# Side-chain chemistry at an antibody interface with F1RD40

The site on the target protein, UniProt F1RD40, poses a problem of mixed charge. Basic and acidic side chains lie close together across loops, strands and short helices, with few hydrophobic residues among them. A binder must compensate for the water it displaces from these groups.

Target sequence: FNISVQSGYEAISQELCVVTCLKDLTSVVDIKTSSRPAMIGSLTDGSTETFWESGDEDKNKTKSITISCVKGINASYVSVHVDNSRDIGNKVTSMIFLCGKAVEDLCRIKQIDLDSRHMGWVTSELPGGDHHVIKIELKGPENTLRVRQVKVLGWKEGESIKIAGQISASVAQQKNCEA

Starting antibody Fv: VH: QVQLVQSGAEVKKPGASVKVSCKASGYTFTSYDIHWVRQATGQGLEWMGQMNPYSGDTYYAQKFQGRVTMTRNTSISTAYMELSSLRSEDTAVYYCAREGRDYPYFDYWGQGTTVTVSS VL: QSVLTQPPSVSAAPGQKVTISCSGSSSNIGDKYVHWYQQLPGTAPKLLIYSNNMRPSGIPDRFSGSKSGTSATLGITGLQTGDEADYYCGTWDYSLSEGVVFGGGTKLTVL

Residues are numbered sequentially along each chain, without an antibody numbering scheme. All structures are predicted, and each effect reflects a computed assessment of the interface rather than a measurement.

## 1. Heavy-chain Q50E and light-chain S51D

Heavy-chain Gln50 lies in CDR-H2 and light-chain Ser51 in CDR-L2. Their contacts are unknown because the starting design cannot be placed reliably on the target. The double variant is a far better predicted binder and becomes the working design.

Glu50 forms a salt bridge with target Lys59, and Asp51 forms one with target Lys32. Pairing two separate lysines probably helps orient the antibody, although neither mutation can be credited alone.

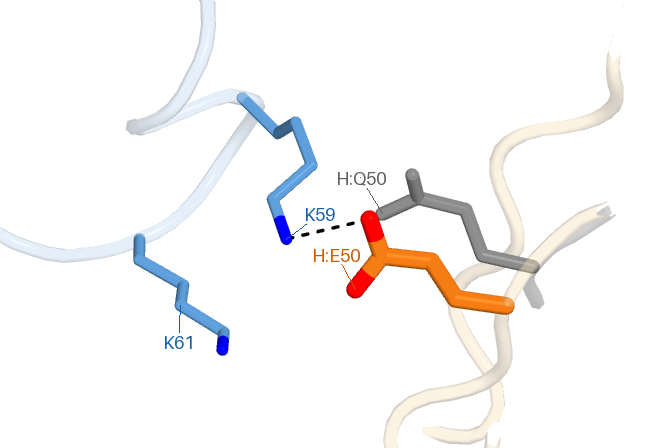
Heavy-chain Q50E is shown with target Lys59 and Lys61, with the old side chain gray, the new one orange and target residues blue. In every panel, a dashed line is a polar contact in that particular model; the discussion ignores those that don't recur across predictions.

## 2. Heavy-chain D33S and light-chain D51S

Heavy-chain Asp33 in CDR-H1 pairs with target Lys61, and light-chain Asp51 with target Lys32. With serine at both positions, the variant ranks far lower than the working design.

No dependable binding geometry remains. The likely cause is the loss of carboxylates facing lysines, but the share of each is unresolved.

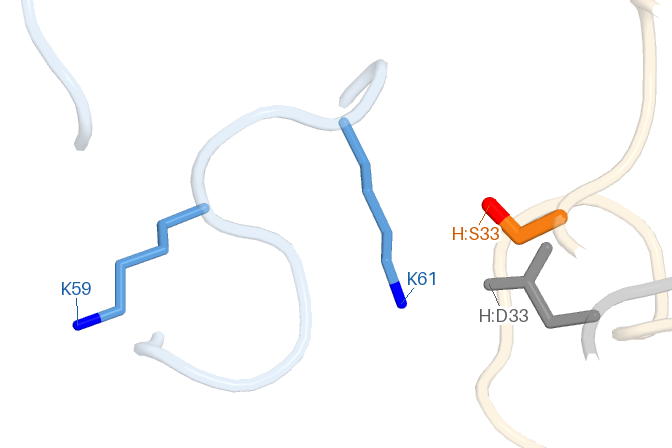
Heavy-chain D33S is shown with target Lys59 and Lys61.

## 3. Light-chain W92H

Trp92 in CDR-L3 hydrogen-bonds to target Asp56 and lies against Asp56, Glu57 and Lys59. The histidine variant is expected to be a weaker binder and is set aside.

Of these target residues, His92 touches only Glu57, and the antibody shifts. Heavy-chain Glu99 loses its salt bridge to target Lys59, while heavy-chain Asp102 gains one to target Lys135. The penalty may stem from this rearrangement more than from the smaller ring itself.

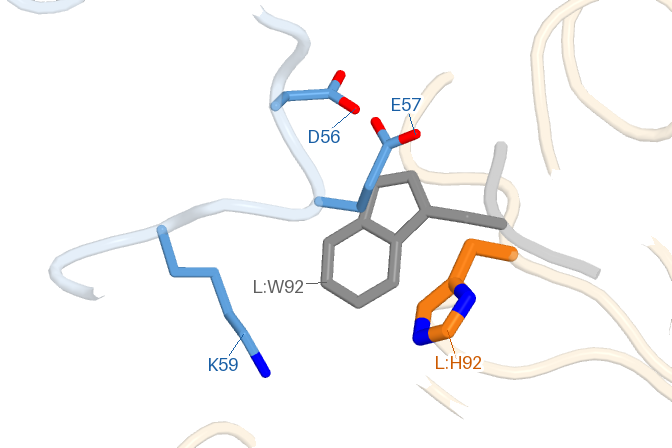
Light-chain W92H is shown with target Asp56, Glu57 and Lys59.

## 4. Heavy-chain D33R and light-chain D51S

The aspartates paired with target Lys61 and Lys32 now become arginine and serine, respectively. Together, the mutations are predicted to destabilize the complex greatly, so both aspartates stay.

The modelled placement is too uncertain to assign contacts. Arginine could repel target Lys61, but serine fares similarly, so removal of the two acids may be explanation enough.

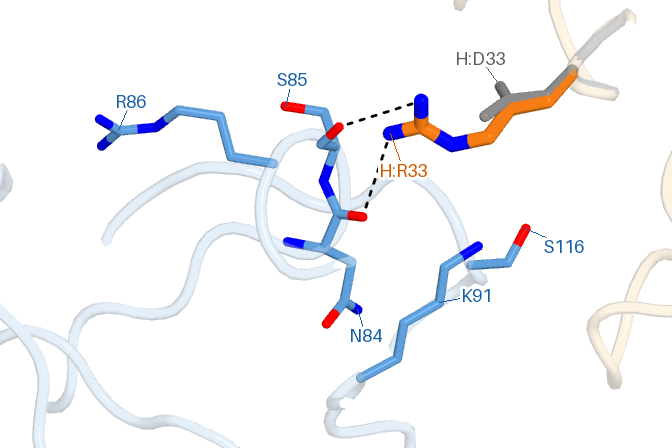
Heavy-chain D33R is shown with target Asn84, Ser85, Arg86, Lys91 and Ser116, with the previous binder superimposed on the new pose.

## 5. Heavy-chain R101W

Arg101 in CDR-H3 rests against target Val103 and Glu104. The tryptophan variant ranks about level with the working design and is not adopted.

Trp101 keeps the Val103 contact and adds a backbone hydrogen bond to target Lys32. Elsewhere, heavy-chain Glu50 and Asp102 gain salt bridges to target Lys61 and Lys135, respectively. The contacts do not explain why these additions bring no benefit.

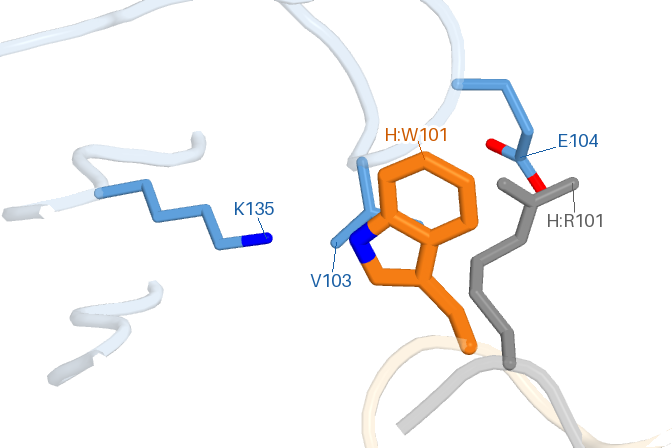
Heavy-chain R101W is shown with target Val103, Glu104 and Lys135.

## 6. Heavy-chain R101F

The same arginine, beside target Val103 and Glu104, becomes phenylalanine. This variant is expected to be a much stronger binder and takes over as the working design.

Phe101 nestles among target Lys32, Thr66, Val103, Leu106 and Lys135, with a backbone hydrogen bond to Lys32. Heavy-chain Glu50 and Asp102 gain the same salt bridges as with tryptophan, while Glu99 loses its bridge to target Lys59. Since tryptophan also makes the backbone bond, the difference probably lies in fit: the smaller ring appears to suit a patch of aliphatic side chains and lysine methylene groups.

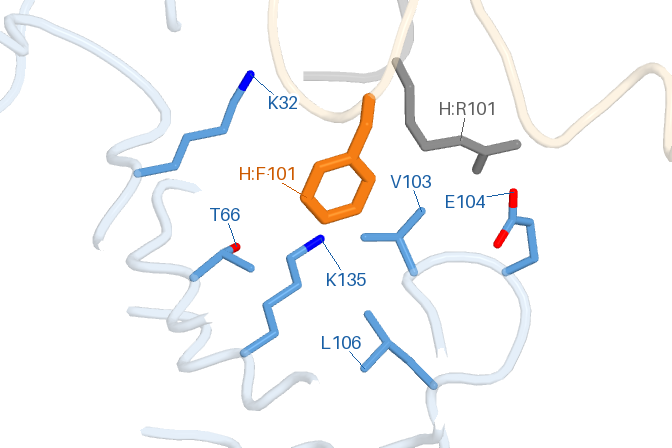
Heavy-chain R101F is shown with target Lys32, Thr66, Val103, Glu104, Leu106 and Lys135.

## 7. Light-chain M54Y

Met54 in CDR-L2 makes no consistent contact with the target. Tyrosine here gives a far poorer predicted binder and is not kept.

Tyr54 hydrogen-bonds to target Asp30, but heavy-chain Phe101 loses its backbone bond to target Lys32 and its packing against Lys32 and Leu106. The new bond seems to come at the expense of more valuable contacts.

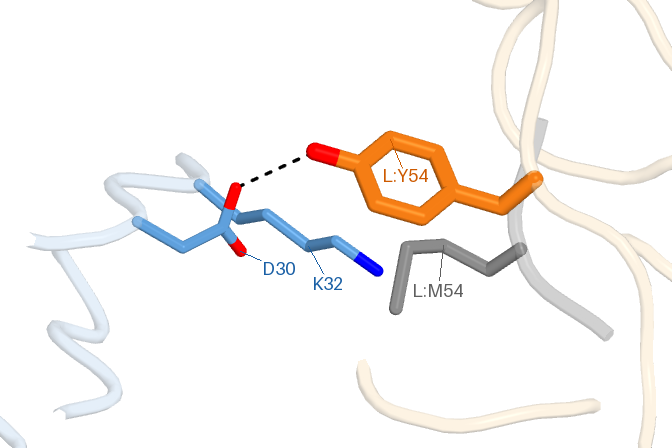
Light-chain M54Y is shown with target Asp30 and Lys32.

## 8. Light-chain K32Y

Light-chain Lys32 in CDR-L1 forms salt bridges with target Asp56 and Glu57, despite lying near the positive charge of target Arg36. The tyrosine variant ranks far lower, and lysine is retained.

The antibody no longer adopts a well-defined placement. Attraction to the acidic pair apparently outweighs any repulsion from Arg36, and a neutral ring cannot supply it.

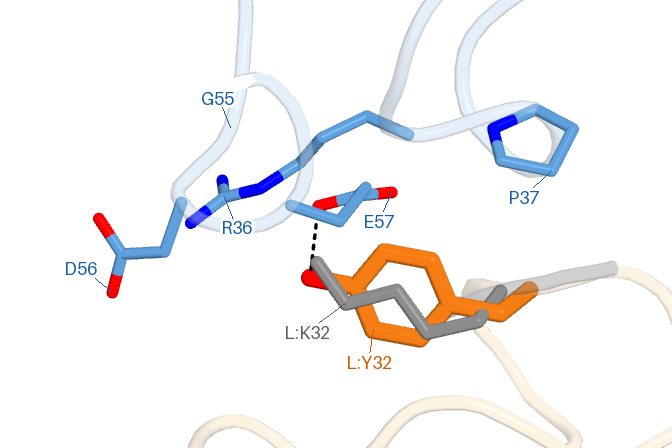
Light-chain K32Y is shown with target Arg36, Pro37, Gly55, Asp56 and Glu57.

## 9. Light-chain M54S

Met54, which lacks a regular partner on the target, is shortened to serine. The mutation is predicted to destabilize the complex markedly and is dropped.

Ser54 hydrogen-bonds to target Lys32, while heavy-chain Phe101 loses its hold on that lysine and on target Thr66. Both serine and tyrosine disturb Phe101, so bulk alone is an unlikely explanation.

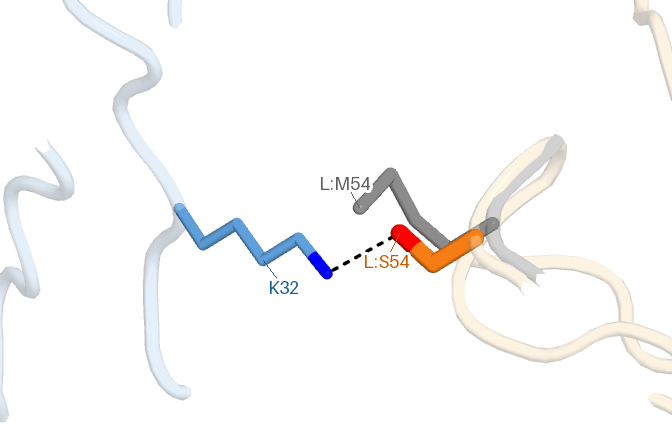
Light-chain M54S is shown with target Lys32.

## 10. Light-chain Y33H

Tyr33 in CDR-L1 lies against target Lys32 and Pro37 and hydrogen-bonds to the backbone of target Thr33. With histidine, the antibody is expected to be a much weaker binder, so tyrosine stays.

His33 retains only the Pro37 contact. Several salt bridges rearrange, and heavy-chain Phe101 again disengages from target Lys32. Tyrosine's longer reach and hydroxyl probably help seat this target strand against both antibody chains.

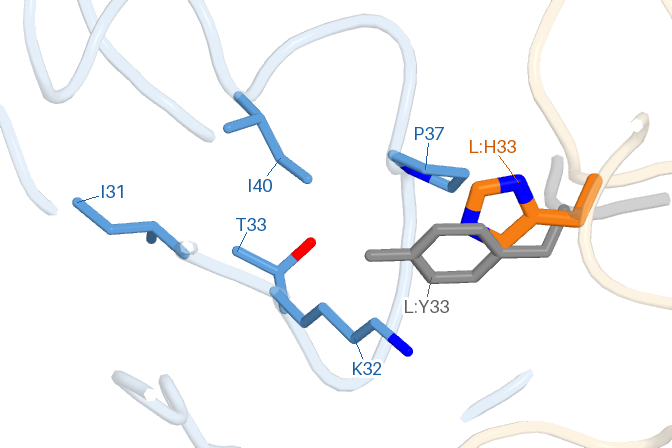
Light-chain Y33H is shown with target Ile31, Lys32, Thr33, Pro37 and Ile40.

## 11. Light-chain M54K

Lysine replaces Met54, which has no persistent target contact. The variant is a better predicted binder and becomes the working design.

Lys54 forms a salt bridge with target Asp30, and heavy-chain Phe101 keeps its contacts. A flexible side chain resembling methionine's plausibly delivers a complementary charge without the disturbance seen with tyrosine or serine.

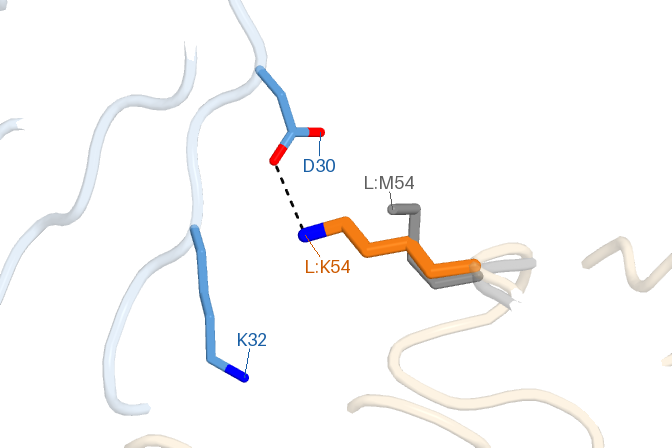
Light-chain M54K is shown with target Asp30 and Lys32.

## 12. Heavy-chain Y59E

Heavy-chain Tyr59 in CDR-H2 leans on target Lys59. The glutamate variant ranks about the same, leaving the working design unchanged.

Glu59 only grazes the lysine and forms no salt bridge. Heavy-chain Glu50 already pairs with that residue, which may leave little for a second acid to add.

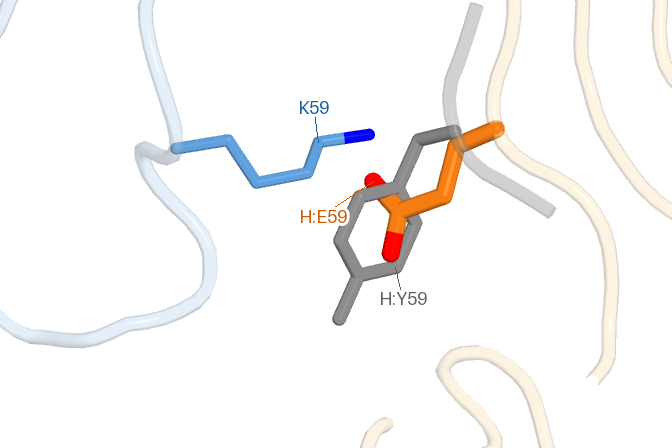
Heavy-chain Y59E is shown with target Lys59.

## 13. Light-chain W92N

Trp92 now hydrogen-bonds to target Asp56 and touches Glu57 and Lys59. Asparagine yields a comparable predicted binder and is not carried forward.

Asn92 makes no lasting target contact, but light-chain Tyr94 gains packing against target Glu57 and a hydrogen bond to Lys59. This may offset the losses, which include heavy-chain Phe101 packing against target Lys32. Tryptophan thus appears replaceable here, though the histidine variant has a different background and is not directly comparable.

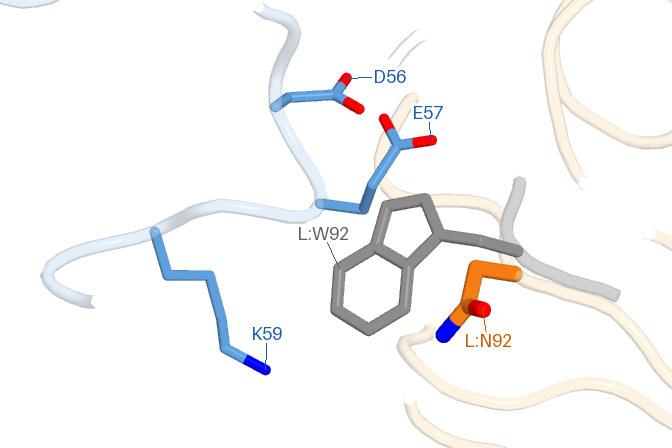
Light-chain W92N is shown with target Asp56, Glu57 and Lys59.

## 14. Heavy-chain E50Y

Glu50 bridges target Lys59 and Lys61. Tyrosine is predicted to leave the stability of the complex essentially unchanged, and glutamate is kept.

Tyr50 makes only marginal contact with either lysine, while heavy-chain Tyr59 gains a hydrogen bond to target Lys59. That bond, together with the other acids near Lys61, may compensate for the lost charge.

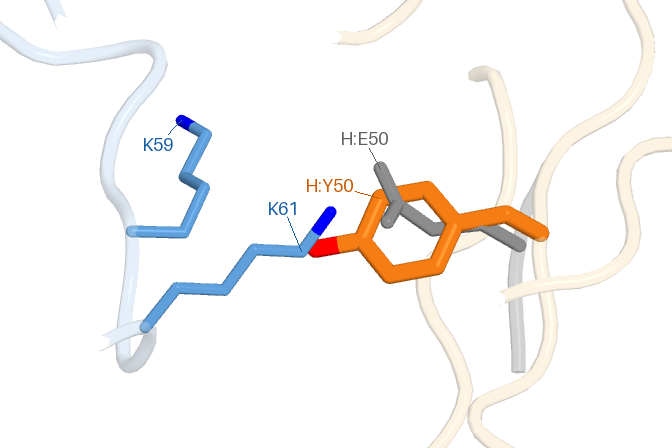
Heavy-chain E50Y is shown with target Lys59 and Lys61.

## Final design and site preferences

The best design overall carries heavy-chain Q50E and R101F with light-chain S51D and M54K. It ranks far higher than the start and has a confidently predicted interface.

Final sequence: VH: QVQLVQSGAEVKKPGASVKVSCKASGYTFTSYDIHWVRQATGQGLEWMGEMNPYSGDTYYAQKFQGRVTMTRNTSISTAYMELSSLRSEDTAVYYCAREGFDYPYFDYWGQGTTVTVSS VL: QSVLTQPPSVSAAPGQKVTISCSGSSSNIGDKYVHWYQQLPGTAPKLLIYDNNKRPSGIPDRFSGSKSGTSATLGITGLQTGDEADYYCGTWDYSLSEGVVFGGGTKLTVL

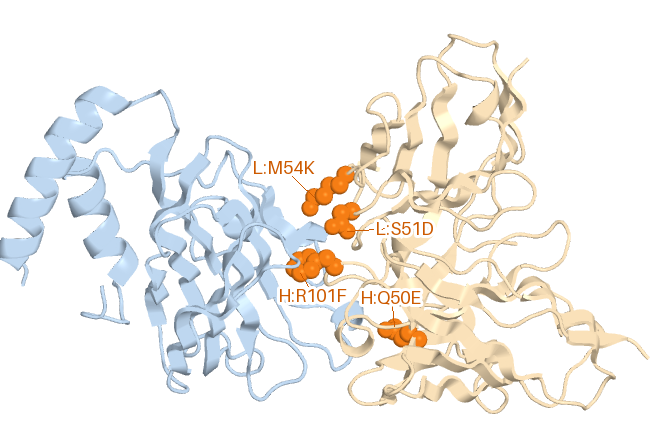
The whole final complex is shown with the target pale blue, the binder pale orange and side chains that differ from the start as orange spheres.

The predictions favor aromatic packing around target Lys32, supplied by phenylalanine at heavy-chain 101 and tyrosine at light-chain 33. They also favor lysines at light-chain 32, facing target Asp56 and Glu57, and at light-chain 54, facing target Asp30. Aspartates at heavy-chain 33 and light-chain 51 appear to suit target Lys61 and Lys32, though that evidence comes only from paired mutations. Heavy-chain 50 and 59 each tolerate a very different side chain, while light-chain 92 gives mixed results.

The changes to avoid, by these predictions, are removing both aspartates, neutralizing light-chain Lys32, shortening light-chain Tyr33 to histidine, and adding a peripheral hydrogen bond that unseats heavy-chain Phe101.